Biochemist: How does a nanobody grip a surface where greasy side chains lie among charged ones? Our target is the sulfur carrier subunit of molybdopterin synthase from Bacteroidota.

Its sequence is: MKIKLVTFGIAKEIIGAPECNLEVKVPCNIGDLKQILMTQYQEFKKLQSIKFAINENYQEDHFLLHEGDEVVIIPPVSGG

The starting nanobody, numbered sequentially along its chain, is: QVQLQESGGGLVQAGGSLRLSCKASGITSDIYGVTWYRQAPGKERELVALITSSGRRLTVDSVKGRFTISRDNVQNTVYLEMNNLKPEDTAVYYCNAELRYTSDEYWGQGTQVTVSS

Backbone model:
């Protein structure tokens, strides 16, 4: 399935784009997405407080992704 | 460059409402996202709400249903409409604009919101 990442701050610097498309296998939850990102982008391993938002809400690791989901990656606020 | 001007803060009683404005000026076409943060005395700054240039929005759970973020593209202004205000909402509120293709971000000077019981 295809999802869109929408990135801010340090997440945007690591990924190198404000938005990018990612193809993931079905099923995929946010916890699985975190592992995919850490595998593709080693600097994500250093970011422990990144949050993910879908449909205007933060979502937890067990939230299942669906085709066409837009996942907003929110980096740590205070530490930049 | 981008310059941000916040307005709309003040003193309000619990249960009241305020609307904050964040007006952007300068070279605003590259703005990708505008975020409202707040910082209460002795606390770390926290994200409150975010809106992207495509209109995607986020509000944090502590203010969901009470705060609404919106944008007026003609005025280059982002609003935070705050309803049913509580004393724990007391903080300095800051807007932040982040550009699409660079790491550049810009901050307003902040506007004080004080909610009395």
């Amino acid at each position: 399935m295809k999802i869109k990442l929408v990135t801010f701050g340090i997440a945007k610097e690591i990924i190198g784009a404000p938005e990018c498309n990612l193809e993931v296998k079905v099923p995929c939850n946010i916890g699985d997405l975190k592992q995919i990102l850490m595998t593709q982008y080693q600097e994500f391993k250093k970011l422990q407080s990144i949050k993910f938002a879908i449909n205007e809400n933060y979502q937890e690791d067990h939230f299942l992704l669906h085709e066409g989901d837009e996942v907003v990656i929110i980096p740590p606020v205070s530490g930049g | 460059q981008v310059q941000l001007q916040e307005s709309g803060g003040g003193l309000v009683q619990a249960g009241g409402s305020l609307r904050l404005s964040c007006k952007a000026s300068g070279i605003t076409s590259d703005i990708y996202g505008v975020t409202w943060y707040r910082q209460a005395p002795g606390k770390e700054r926290e994200l409150v709400a975010l809106i992207t240039s495509s209109g995607r929005r986020l509000t944090v759970d502590s203010v969901k249903g009470r705060f609404t973020i919106s944008r007026d593209n003609v005025q280059n202004t982002v609003y935070l409409e705050m309803n049913n205000l509580k004393p724990e909402d007391t903080a300095v509120y800051y807007c932040n604009a982040e550009l699409r293709y660079t790491s550049d971000e810009y901050w307003g000077q902040g506007t004080q919101v004080t909610v009395s019981s």

Structural biologist: It has to cover the hydrophobic groups while finding partners for the charges. Every structure and every gain, loss or tie here is computed, not measured.

Biochemist: If we make p.Tyr32Trp + p.Thr59Leu in the nanobody, do we lose affinity?

Structural biologist: No, we gain it in the prediction, and both edits stay. In CDR1, Tyr32 lies against target Phe8, Pro18 and Glu19. The larger tryptophan trades Glu19 for Val6 and moves its backbone hydrogen bond from target Pro18 to Thr7. Position 59 in CDR2 only grazes the target either way, so tryptophan is the likelier cause, though it isn't tested alone.

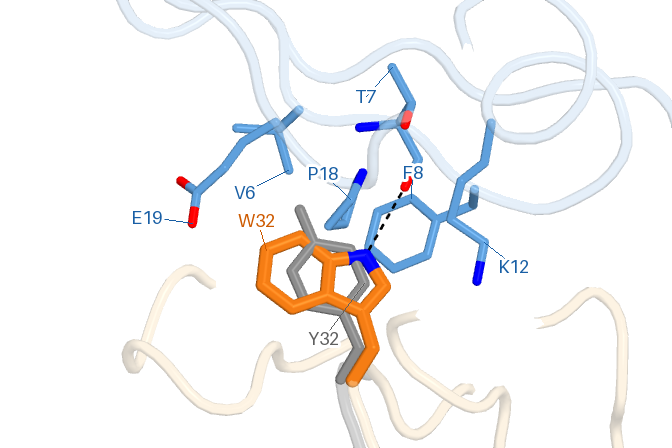
Position 32 in p.Tyr32Trp near target Val6, Thr7, Phe8 and Pro18, with the old side chain gray, the new one orange and the target blue. Dashes in these pictures mark polar contacts in a single prediction; the discussion ignores those that don't recur across predictions.

Biochemist: Does p.Tyr101Ser bind more strongly than the best design so far?

Structural biologist: No, predicted binding is about equal, and we keep tyrosine. This CDR3 ring rests on target Pro18, while serine makes no lasting contact, so the ring seems dispensable.

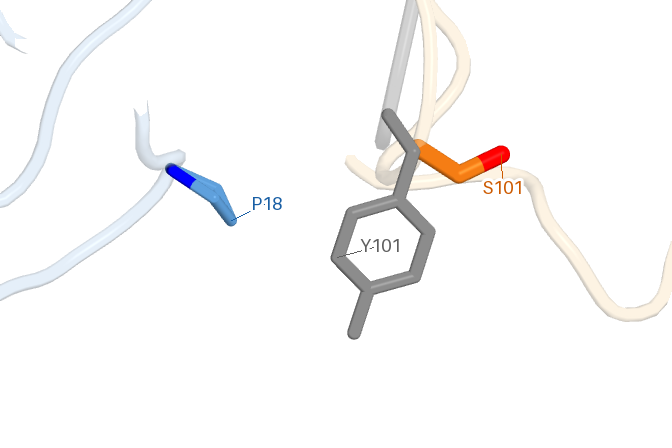
The p.Tyr101Ser edit with target Pro18.

Biochemist: Rate p.Leu58Phe: helps, hurts, or neutral?

Structural biologist: Neutral, as computed, so leucine stays. In CDR2 it covers target Ala53, Glu56, Tyr58 and Ile74. Phenylalanine also reaches Asn57, to no evident benefit.

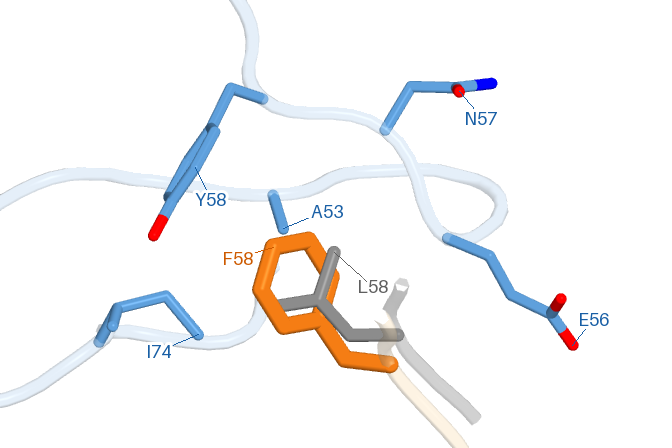
The p.Leu58Phe edit with target Ala53, Glu56, Asn57, Tyr58 and Ile74.

Biochemist: Do we lose affinity with p.Leu58Ile + p.Tyr101Leu?

Structural biologist: No, predicted affinity holds, but neither edit is adopted. Isoleucine gives up target Glu56 and Tyr58 and gains Val72, while Leu101 lets go of target Pro18. Position 58 apparently accepts several hydrophobic shapes.

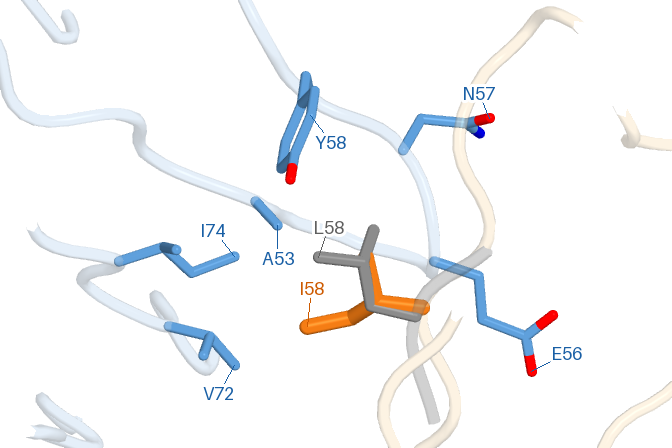
The p.Leu58Ile edit with target Ala53, Tyr58, Val72 and Ile74.

Biochemist: Does p.Arg57Tyr + p.Leu58Arg strengthen binding?

Structural biologist: No, predicted binding weakens sharply, and we discard both. The nanobody can't be placed reliably, so I can only infer why: it loses a positive charge beside target Glu56 and puts one on a largely hydrophobic patch.

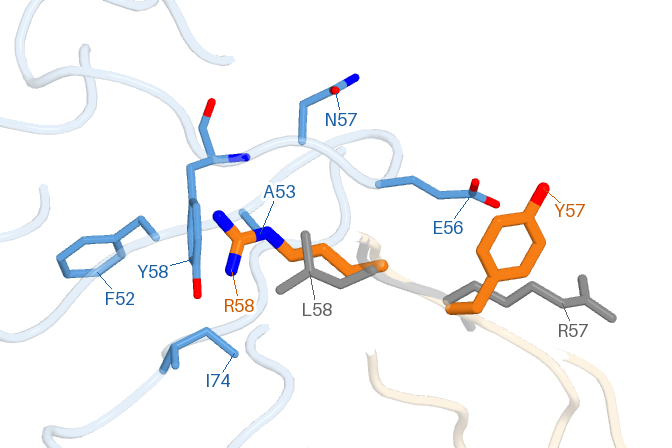
The p.Arg57Tyr + p.Leu58Arg variant laid onto the earlier design's pose, with target Ala53, Glu56, Tyr58 and Ile74.

Biochemist: Does p.Arg56His help, hurt, or do neither?

Structural biologist: It helps in the model and is carried forward. This CDR2 arginine forms a salt bridge with target Glu70. Histidine hydrogen-bonds there instead and also meets Val6, while nanobody Ser54 gains a hydrogen bond to target Glu19. The compact ring may fit these surroundings better.

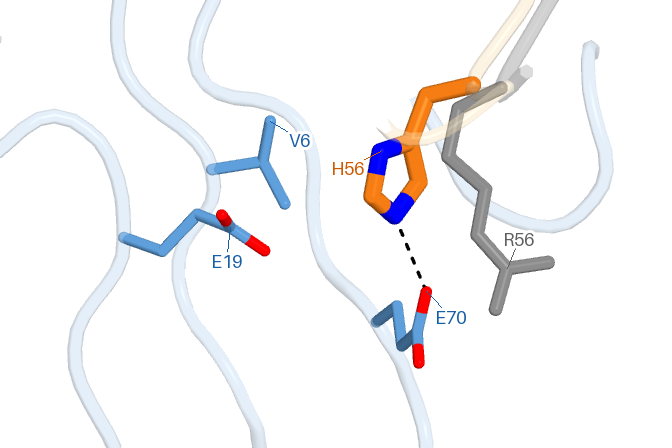
The p.Arg56His edit with target Val6, Glu19 and Glu70.

Biochemist: If we make p.Gly33Glu + p.Thr102Ile, does affinity drop?

Structural biologist: Yes, predicted affinity falls, and we keep neither. Glu33 in CDR1 presses on target Phe8, which glycine only brushes, and nanobody Trp32 loses that ring. In CDR3, position 102 loses its backbone hydrogen bond to target Lys12. Either change could be responsible.

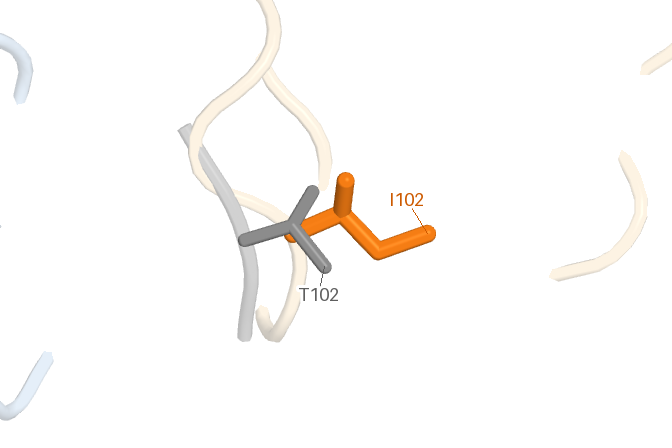
The p.Thr102Ile edit, with no target residue close enough to draw.

Biochemist: Does p.Leu50Val give stronger binding than the best design so far?

Structural biologist: Yes, stronger binding is predicted, so valine stays. Both side chains touch target Phe8 from CDR2, but with valine, nanobody Leu47 reaches that ring as Trp32 and Thr52 leave it. Framework Arg45 also hydrogen-bonds to the backbone of target Ser78. The smaller residue may let the nanobody settle differently.

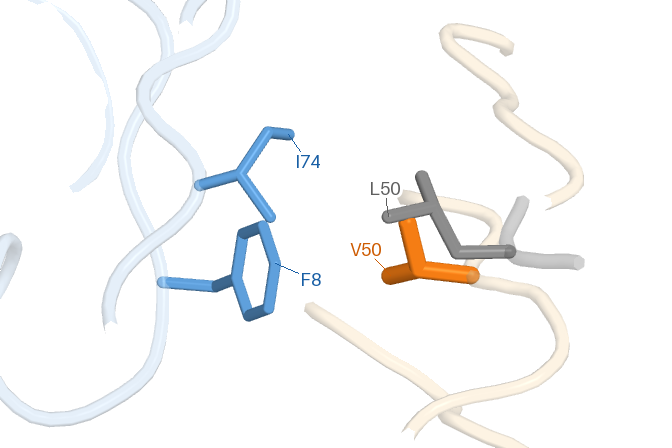
The p.Leu50Val edit with target Phe8 and Ile74.

Biochemist: How do you rate p.Val50Leu + p.Leu58Phe?

Structural biologist: It hurts predicted binding and is dropped. Nanobody Leu47 and Arg45 lose their new contacts, and Phe58 misses target Glu56 and Asn57. Since phenylalanine was neutral earlier, I suspect the return to Leu50.

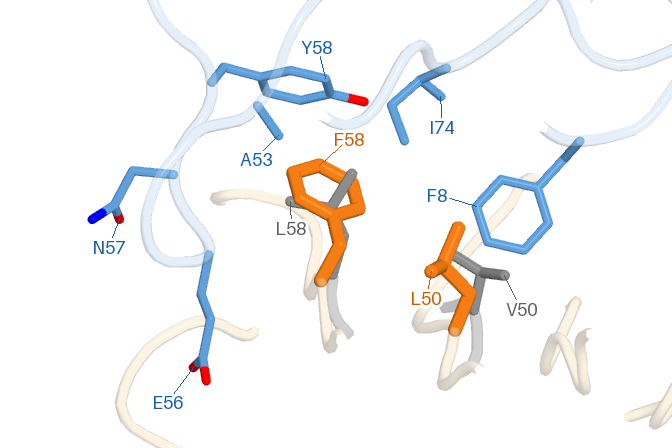
The p.Val50Leu + p.Leu58Phe edits with target Phe8, Ala53, Tyr58 and Ile74.

Biochemist: Do we lose affinity by going back with p.His56Arg?

Structural biologist: Yes, computed affinity falls steeply, so histidine stays. Arginine regains the salt bridge to target Glu70 but gives up Val6 and Val72, and the nanobody's Leu47 and Arg45 contacts vanish. Here the bridge seems not to repay the lost packing.

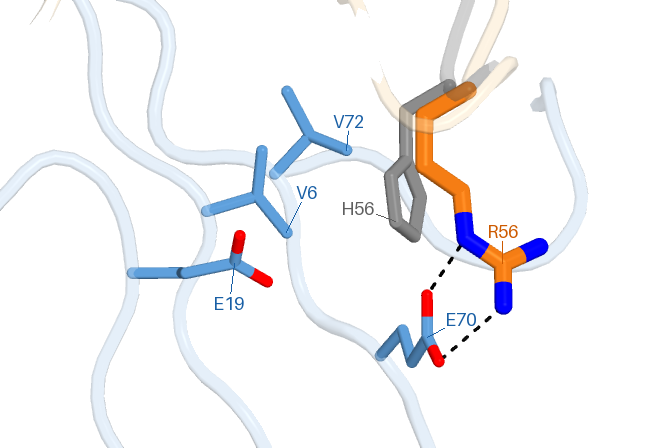
The p.His56Arg edit with target Val6, Glu70 and Val72.

Biochemist: Does p.Thr52Asp bring stronger binding?

Structural biologist: No, predicted binding is far weaker, with no dependable placement, and we keep threonine. It sits in CDR2, just grazing target Val6. An uncompensated carboxylate may be costly so near a hydrophobic surface.

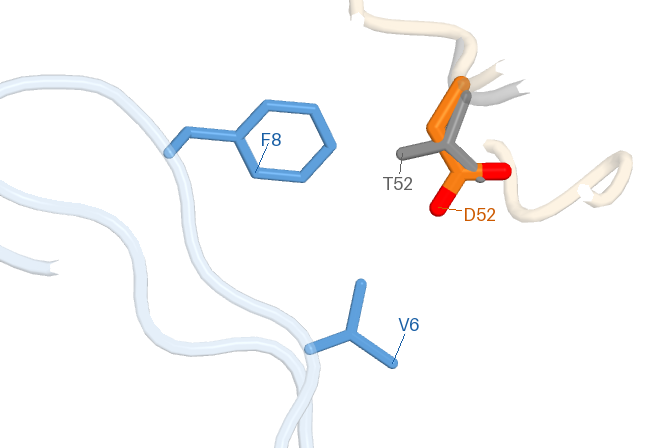
The p.Thr52Asp edit with target Val6 and Phe8.

Biochemist: Rate p.His56Tyr + p.Arg57Val.

Structural biologist: It hurts badly in the prediction, and both are dropped. Tyrosine loses histidine's packing and its hydrogen bond to target Glu70, and valine cannot replace arginine's salt bridge to target Glu56. Both acids lose partners, so I can't divide the blame.

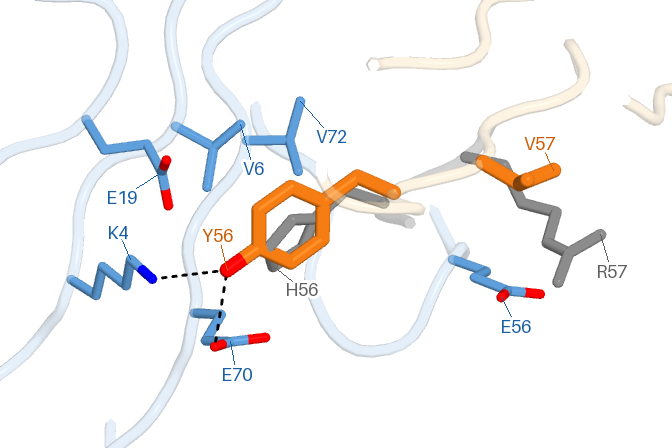
The p.His56Tyr + p.Arg57Val edits with target Val6, Glu56, Glu70 and Val72.

Biochemist: If we make p.Val50Asp + p.Glu98Trp, do we lose affinity?

Structural biologist: Yes, predicted affinity collapses, the pose is uncertain, and we keep neither. Glu98 in CDR3 touches target Phe8, hydrogen-bonds to the Gly9 backbone and forms a salt bridge with Lys12. Tryptophan can't supply that charge, and Asp50 would put an acid against target Phe8.

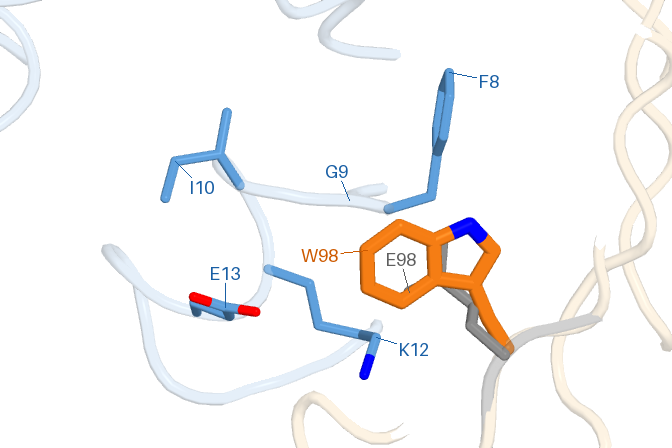
The p.Glu98Trp edit, with the variant laid onto the earlier design's pose, near target Phe8, Gly9 and Lys12.

Biochemist: Does p.Trp32Val + p.Glu98Tyr strengthen binding?

Structural biologist: No, modelled binding weakens greatly, again without a trustworthy pose, so both go. Valine probably can't span target Val6, Lys12, Pro18 and Glu19 as tryptophan does, and tyrosine removes the charge facing Lys12.

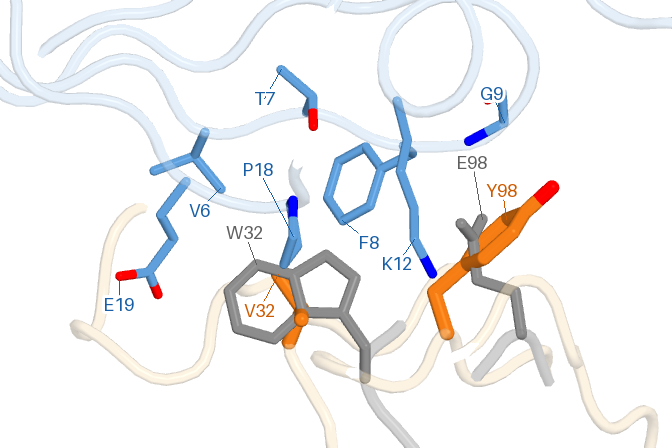
The p.Trp32Val + p.Glu98Tyr edits with target Val6, Phe8, Lys12 and Pro18.

Biochemist: Rate p.Val50Arg + p.Thr52Asp: helps, hurts, or neutral?

Structural biologist: Helps, by prediction, and both are kept. Arg50 lies against target Phe8 as valine does, Asp52 only skims target Val6, and nanobody Arg45 shifts to target Val77. Asp52 alone fares very poorly, so arginine rescues it, perhaps by balancing its charge or through a cation–π interaction. The contacts don't settle which.

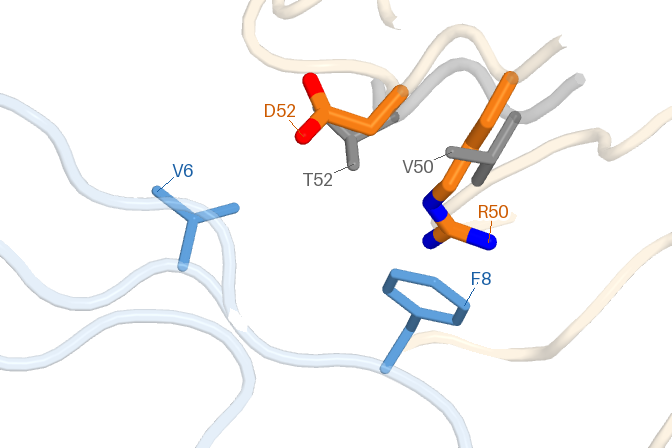
The p.Val50Arg + p.Thr52Asp edits with target Val6 and Phe8.

Biochemist: If we make p.His56Arg on this background, do we lose affinity?

Structural biologist: No, we gain it in the model, and arginine stays. It now keeps histidine's contact with target Val6 and forms salt bridges with both Glu19 and Glu70, despite the like charge of target Lys4 nearby. The same edit hurt before, so the changes at 50 and 52 presumably help position it.

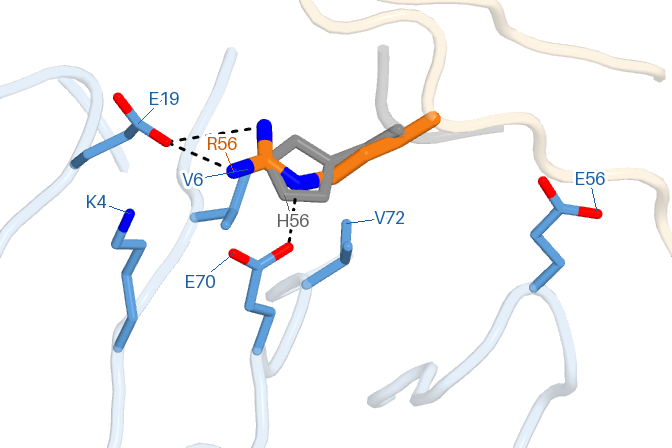
The p.His56Arg edit with target Lys4, Val6, Glu19 and Glu70.

Biochemist: Which design is best overall?

Structural biologist: This last one, which differs from the start by p.Tyr32Trp + p.Leu50Arg + p.Thr52Asp + p.Thr59Leu. It is predicted to bind far better, with a confidently modelled interface.

Its sequence is: QVQLQESGGGLVQAGGSLRLSCKASGITSDIWGVTWYRQAPGKERELVARIDSSGRRLLVDSVKGRFTISRDNVQNTVYLEMNNLKPEDTAVYYCNAELRYTSDEYWGQGTQVTVSS

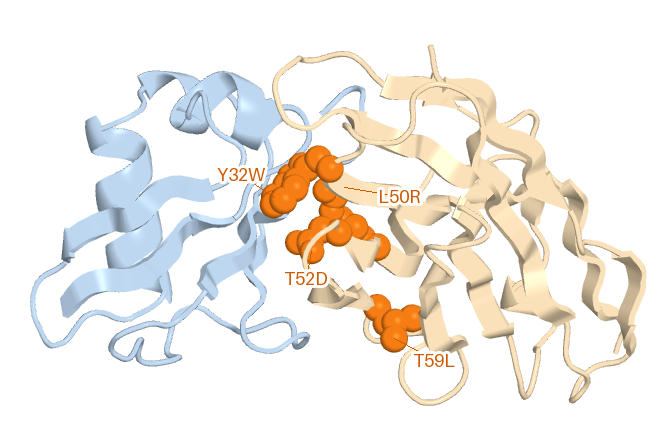
The final complex, with the target pale blue, the nanobody pale orange and side chains that differ from the start as orange spheres.

Biochemist: So what does this target want from a binder?

Structural biologist: The predictions favor a large aromatic at nanobody position 32, over target Val6 and Pro18, and a hydrophobic residue at 58, against target Tyr58 and Ile74. They favor Glu98 facing target Lys12 and Arg57 facing target Glu56, though those two are only changed alongside other edits. Position 101 is forgiving.

Near target Phe8, they favor valine over leucine at 50, and better still Arg50 paired with Asp52. With that pair, position 56 prefers arginine, bridging target Glu19 and Glu70; without it, histidine. They argue against a lone acid at 52, and less certainly against acids at 33 or 50, a charge at 58 or an aromatic at 98.